Q: The target is L-amino acid N-acyltransferase YncA from Streptacidiphilus: MRQLTIREAVETDAAPLVRVRIDAWRTAYAGMIPPAYLDELDATAAPSRLAEYLRELPRGRHYLVAERDDRVVGFAIAGYERPSVESVRGERTGIGEVHALYVHPDAWFTGTGAALLDAATRRLAESGFHTLTLWVLERNEQARRFYERQGWQPDGATDELRFGGTVLTELRYARPVRQVTPLPRARSAAV

The starting nanobody, numbered sequentially, is: QVQLVESGGGLVQAGGSLRLSCAASGFTFSPPAMGWYRQAPGKQRELVAAITSGGLANYADFVKGRFTISRGNAKNTVYLQMNSLSVEDTAVYYCATKLYRDTPRYAFDYWGQGTQVTVSS

The predicted pose of the binder on its target:
Amino acid sequence: MRQLTIREAVETDAAPLVRVRIDAWRTAYAGMIPPAYLDELDATAAPSRLAEYLRELPRGRHYLVAERDDRVVGFAIAGYERPSVESVRGERTGIGEVHALYVHPDAWFTGTGAALLDAATRRLAESGFHTLTLWVLERNEQARRFYERQGWQPDGATDELRFGGTVLTELRYARPVRQVTPLPRARSAAV
Amino acid sequence: QVQLVESGGGLVQAGGSLRLSCAASGFTFSPPAMGWYRQAPGKQRELVAAITSGGLANYADFVKGRFTISRGNAKNTVYLQMNSLSVEDTAVYYCATKLYRDTPRYAFDYWGQGTQVTVSS
């Protein structure tokens, strides 16, 4: 039986989540992000640092784990659109964001990415956001096609992600939260 | 509990300079990244500069060499030296930090209260 479970991360997920992140980053960003920046990302990926972060997640942040056969195979992070600071104006922007979505290469093409994205978007919808966003590197055509198949579209906003002398363009993708919600709810599978 | 305290904002003439400072506390480990965002009225918040604990700096394109981000020796303090200021730099500047770097993007999780920078023409 090959059951996929989506749930909230806990402190004890730290070590397997670090493995997933490191393997996914080095595979996905090879040839795009300079090695010095990838090395710096690895140097800060210690399980003890992640465990501490999971213990005290920022308010409104969701850290979701995909588990298959009792193994962590992916994660997603969702929350307020970055950089959104409620205390600045005392207002909500109405915009949610999928901050991260990674699947371990060993679990690619298993539907794990789609399940994580669906769970993340449902958590944002339940938090009252009107519009959901995410950012994807322009050069990452595989990820762009994936998001487009999941109902996301570029909204025209761009940004530059700089790594010293290297400049990469990011595209913002968006979708409305007014989703078609099936009346028979499968929401419990996301946690 | 994470706390960020900004200082150094104020009113300055176009062409002038300001130095912003931010002190971060409430961490067990030195933050892997710190940075500055700004927000002008009616505009989206935008990254100005970020720096890793290893000293790798990243700047928004509009900075064009005018600003320099640096980190204090203890790595809990970040500075933004802003030179050649123009009216377009008028905004609230927010110090930001990330306790765990879970993405390549500088998407910070903790924010200060902000400090106003006003550039008069």

A: All structures and changes in binding here are computed predictions, unconfirmed by measurement.

Q: What does R105L do in the binder's CDR3?

A: It underperforms the starting design in silico. Arginine lies against target W135 and forms salt bridges with D159 and E170. Leucine cannot pair with those acids, a plausible cause, though the variant has no reliable pose.

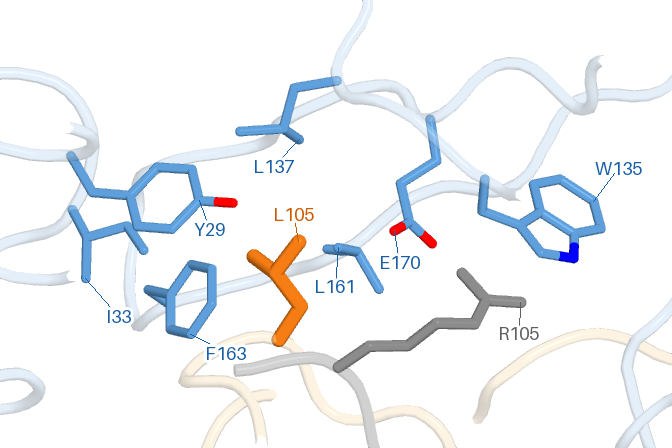
R105L, with the old side chain gray, the new one orange, and target residues including W135 and E170 blue. Each close-up shows one of several predicted models, with close polar atoms joined by dashes; the text counts only contacts that most of the models share.

Q: What about D102N+T103I+R105H?

A: This underperforms badly in silico. The original residues touch target I77, A100 and the D159/E170 pair, respectively. The variant cannot be placed with confidence, and no single edit can be blamed.

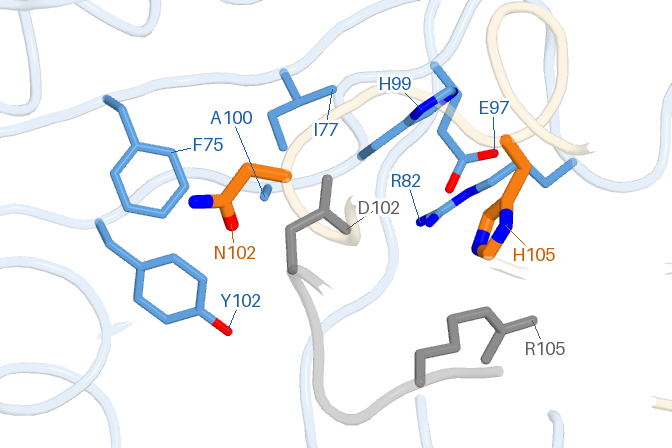
D102N and R105H, laid onto the earlier pose, with target I77, R82 and A100.

Q: And P104I?

A: It underperforms by a wide margin in silico. This CDR3 proline nestles among target W25, Y29, I33 and L41. Its ring may both fit that hydrophobic patch and shape the loop, but isoleucine's placement is uncertain.

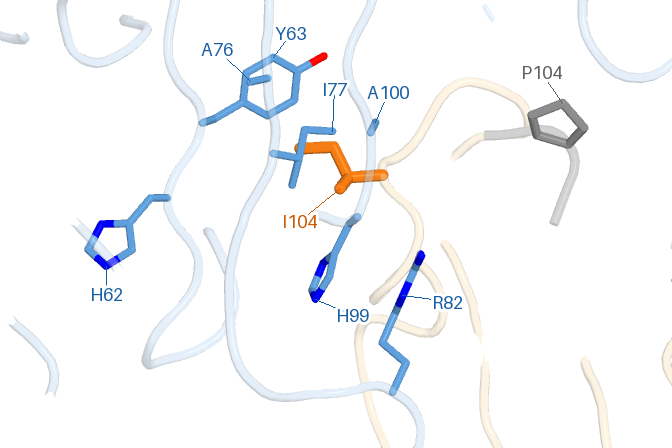
P104I, laid onto the earlier pose, with target I77, R82 and H99.

Q: How does F29Y+R105A+Y110D fare?

A: In silico it underperforms, so the starting design remains the parent. F29 in CDR1 rests on target R49 and E52, while binder Y110 grazes target P58. Removing R105's charge may again contribute, but the edits are confounded and the new pose is unreliable.

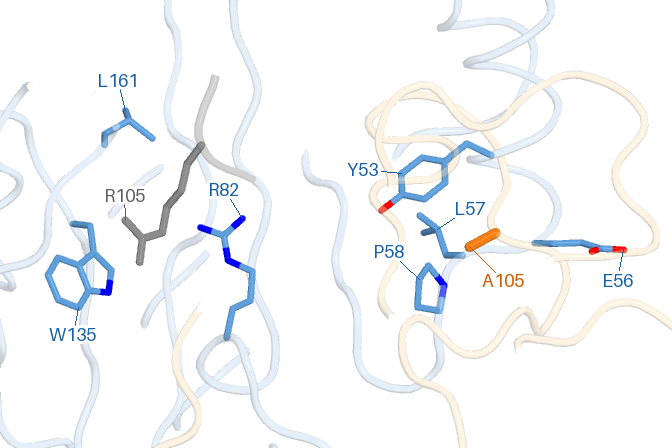
R105A, laid onto the earlier pose, with target R82, W135 and L161.

Q: What happens with A33L in CDR1?

A: It outperforms the parent in silico and is carried forward. Neither residue contacts the target steadily, so the effect is presumably indirect. Binder Y106 gains contact with target L161 and a hydrogen bond to R162's backbone, while binder S30 loses its backbone bond to target R49.

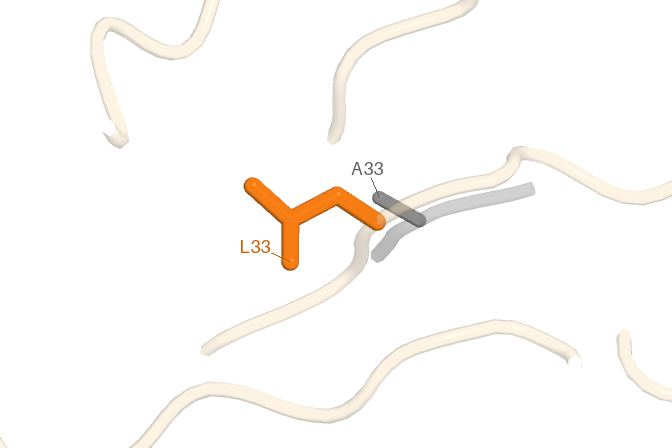
A33L, with no target residue close enough to draw.

Q: And R101W in CDR3?

A: This step strongly outperforms in silico and becomes the parent. Arginine touches target L41; tryptophan also reaches target W25 and Y37, and its backbone hydrogen-bonds to R21. A broad ring probably suits this largely hydrophobic surface better than a charge does. Binder S30 also regains its bond.

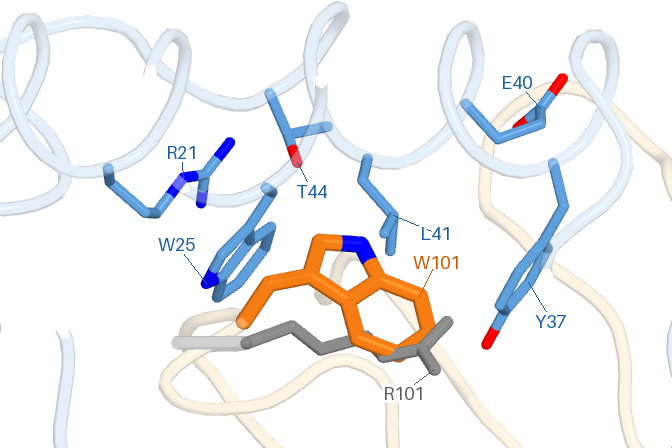
R101W with target R21, W25, Y37 and L41.

Q: What does T103I do alone?

A: It underperforms heavily in silico. Threonine only brushes the target, whereas isoleucine presses against target H99 and Y102, and binder P104 loses contact with target L41. The added bulk may displace the loop.

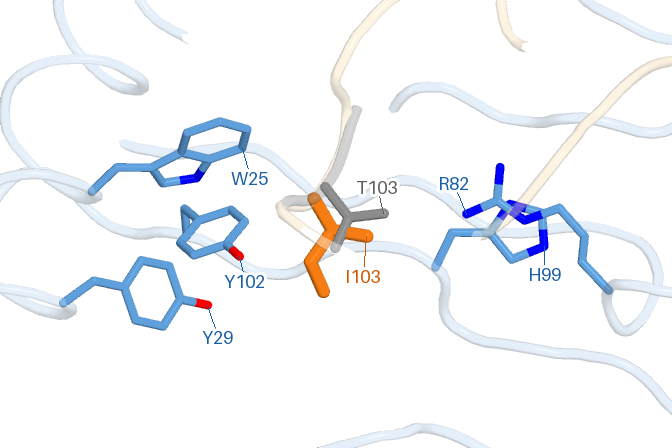
T103I with target W25, H99 and Y102.

Q: How about P32Y+Y100F+W101M?

A: In silico, the combination underperforms by a lot. Binder Y32 adds contact with target L41, F100 trades target R49 for R21, and M101 no longer reaches target Y37. Binder T28 also exchanges its hydrogen bonds to target E52 for one to E56. Losing the tryptophan ring may matter, but this step does not isolate it.

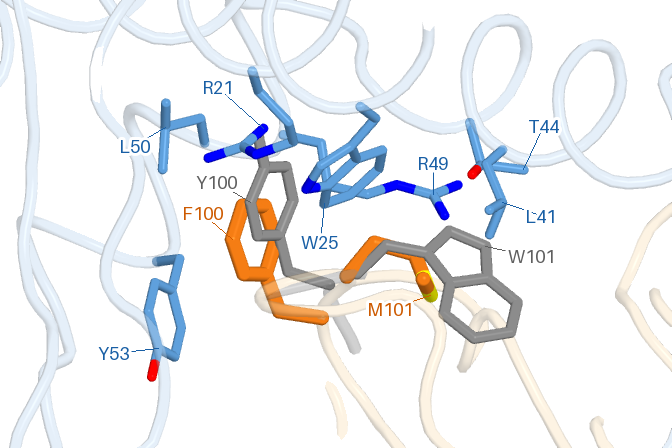
Y100F and W101M with target R21, W25, L41 and Y53.

Q: And Y59N+T103S+Y106I?

A: Together they outperform the parent in silico, and all are kept. Binder position 106 gives up target Y37 and the bond to R162's backbone to lie against L161 and F163, hydrophobic partners that should suit isoleucine. Positions 59 and 103 touch only lightly before and after, while binder Y100 gains a hydrogen bond to target R21. The credit cannot be divided among the edits.

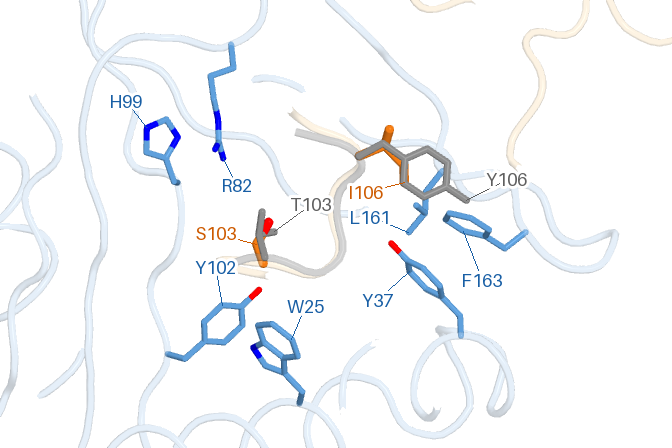
Y106I and T103S with target H99, Y102, L161 and F163.

Q: What comes of N58D+N59Y+A107G?

A: It underperforms severely in silico. The pose moves, and position 58 in CDR2 loses target F163, bonding to the backbone of G164 instead of R162. Glycine loses alanine's contact with target R82, while position 59 stays peripheral. Any of the edits could contribute.

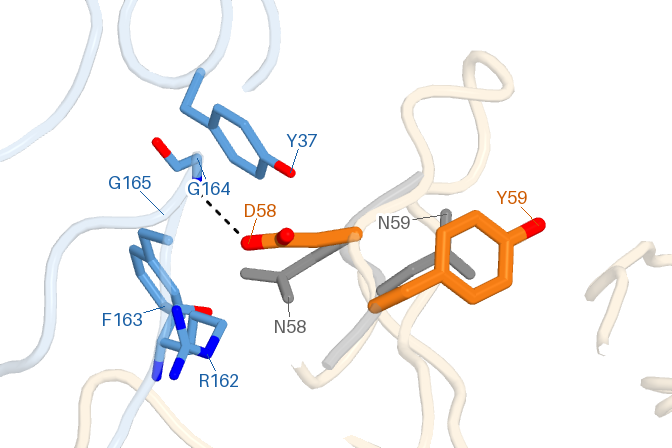
N58D and N59Y, with the old binder laid onto the new pose, beside target R162, F163 and G164.

Q: And P32E+T52I+R105K?

A: This set also underperforms greatly in silico. In a shifted pose, binder E32 loses proline's contact with target T44, and I52 loses threonine's hydrogen bond to target E40. K105 keeps the salt bridge to target E170 but not D159. Lysine may span the two acids less well, though its own cost is unknown.

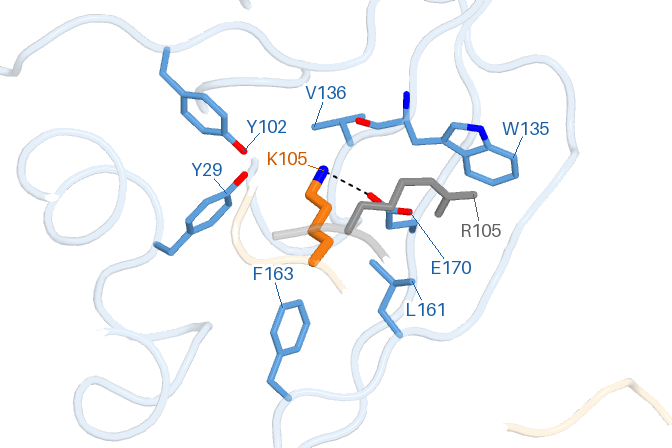
R105K with target W135, L161 and E170.

Q: What does D102Y do?

A: The variant underperforms in silico. Aspartate forms salt bridges with target R61 and R82. Tyrosine hydrogen-bonds to both and adds packing on Y53, I77 and H99, but binder W101 loses its contacts with target R21, W25 and Y37. The lost charge and disturbed neighbor seem to outweigh the extra packing.

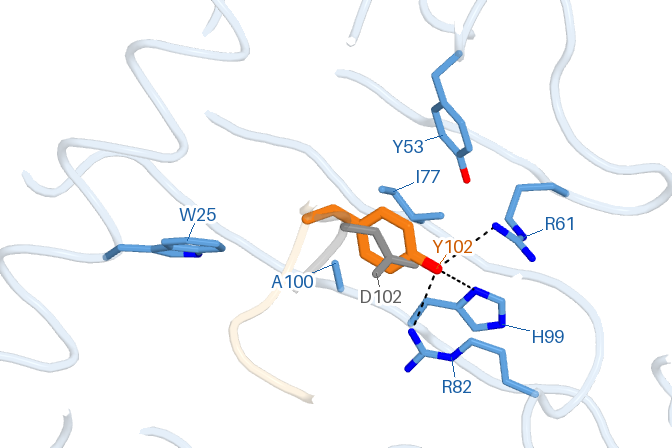
D102Y with target Y53, R61, I77 and R82.

Q: How does Y100S compare with the parent?

A: It underperforms sharply in silico. Tyrosine hydrogen-bonds to target R21 and lies against R21, L50 and Y53. Serine retains only Y53, probably being too short to fill the site.

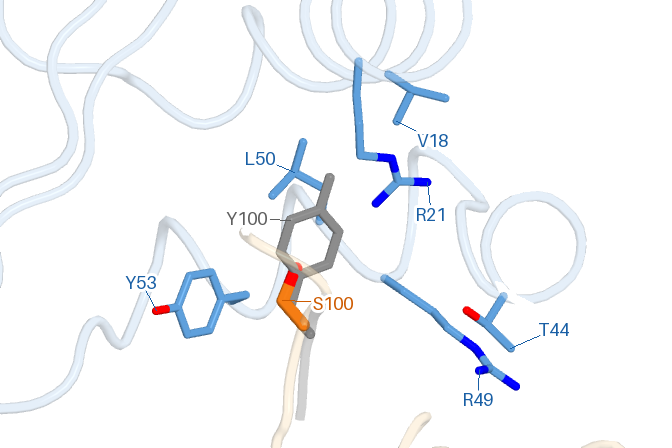
Y100S with target R21, L50 and Y53.

Q: And Y100D?

A: Aspartate underperforms the parent in silico too, though less than serine does. It keeps target Y53 and forms a salt bridge with R21, which may partly offset losing the ring and its contact with L50.

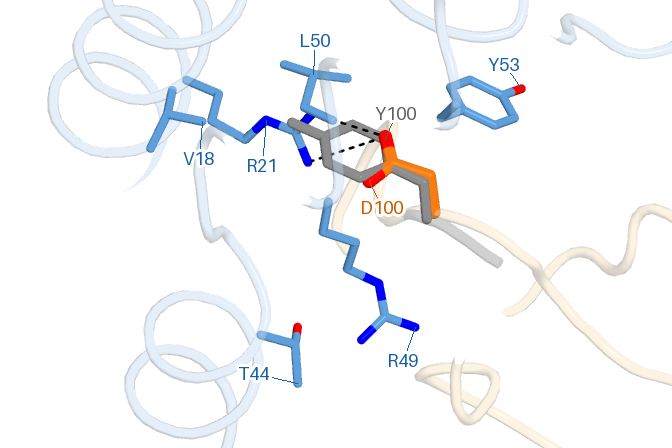
Y100D with target R21, L50 and Y53.

Q: What about R105Y?

A: In silico, it underperforms. Tyrosine contacts target W135, L137, L161 and E170 and bonds to L137's backbone, but both salt bridges disappear. As with leucine, this suggests that the site prefers a positive charge.

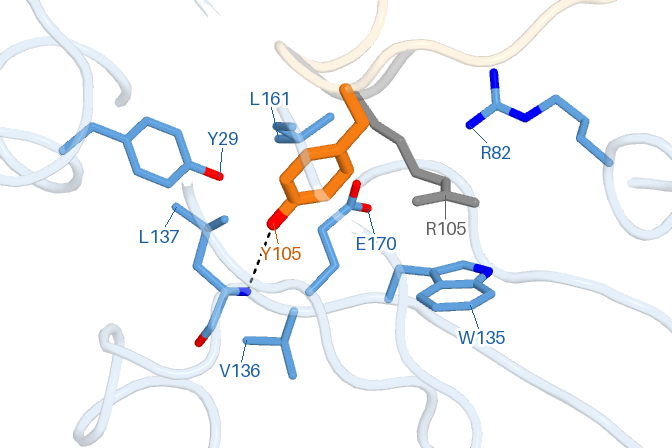
R105Y with target W135, L137, L161 and E170.

Q: And N58Q?

A: It is about level in silico, so the parent stays. Glutamine preserves the contacts with target R162 and F163, adding L161 and a bond to E160's backbone. The contacts do not explain why these additions bring no gain.

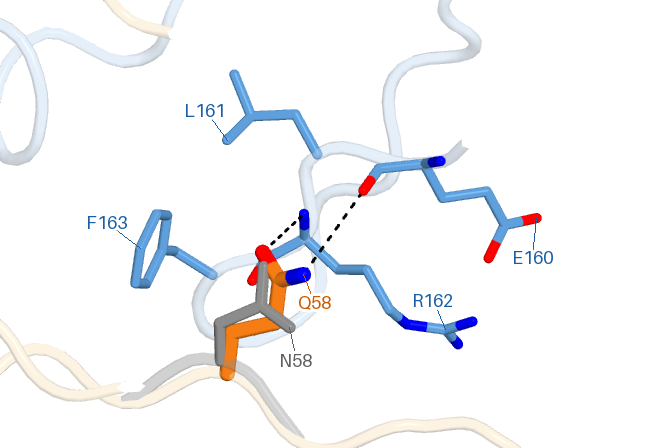
N58Q with target E160, L161, R162 and F163.

Q: Which design is best overall?

A: The one carrying A33L+Y59N+R101W+T103S+Y106I. It far outperforms the start in silico, and its interface is confidently predicted: QVQLVESGGGLVQAGGSLRLSCAASGFTFSPPLMGWYRQAPGKQRELVAAITSGGLANNADFVKGRFTISRGNAKNTVYLQMNSLSVEDTAVYYCATKLYWDSPRIAFDYWGQGTQVTVSS

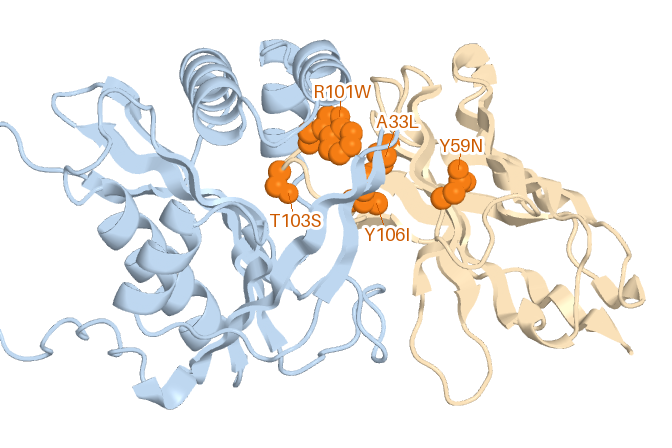
The final complex, with the target pale blue, the binder pale orange and side chains that differ from the start as orange spheres.

Q: What does this target want from a binder?

A: The predictions favor a CDR3 that combines hydrophobic packing with matched charges. That means aromatics at binder positions 100, against target R21, L50 and Y53, and 101, against target W25, Y37 and L41, plus proline at 104. They favor arginine at 105 for target D159 and E170, and aspartate at 102 for target R61 and R82. Leucine at 33 appears to help indirectly.

Less certain, because never isolated, are binder I106 on target L161 and F163, and T52's hydrogen bond to target E40. Either asparagine or glutamine serves at binder position 58.

The predictions disfavor shrinking Y100, putting isoleucine at 103 or 104, and trading the salt bridges at 102 or 105 for aromatic packing, even when that adds contacts.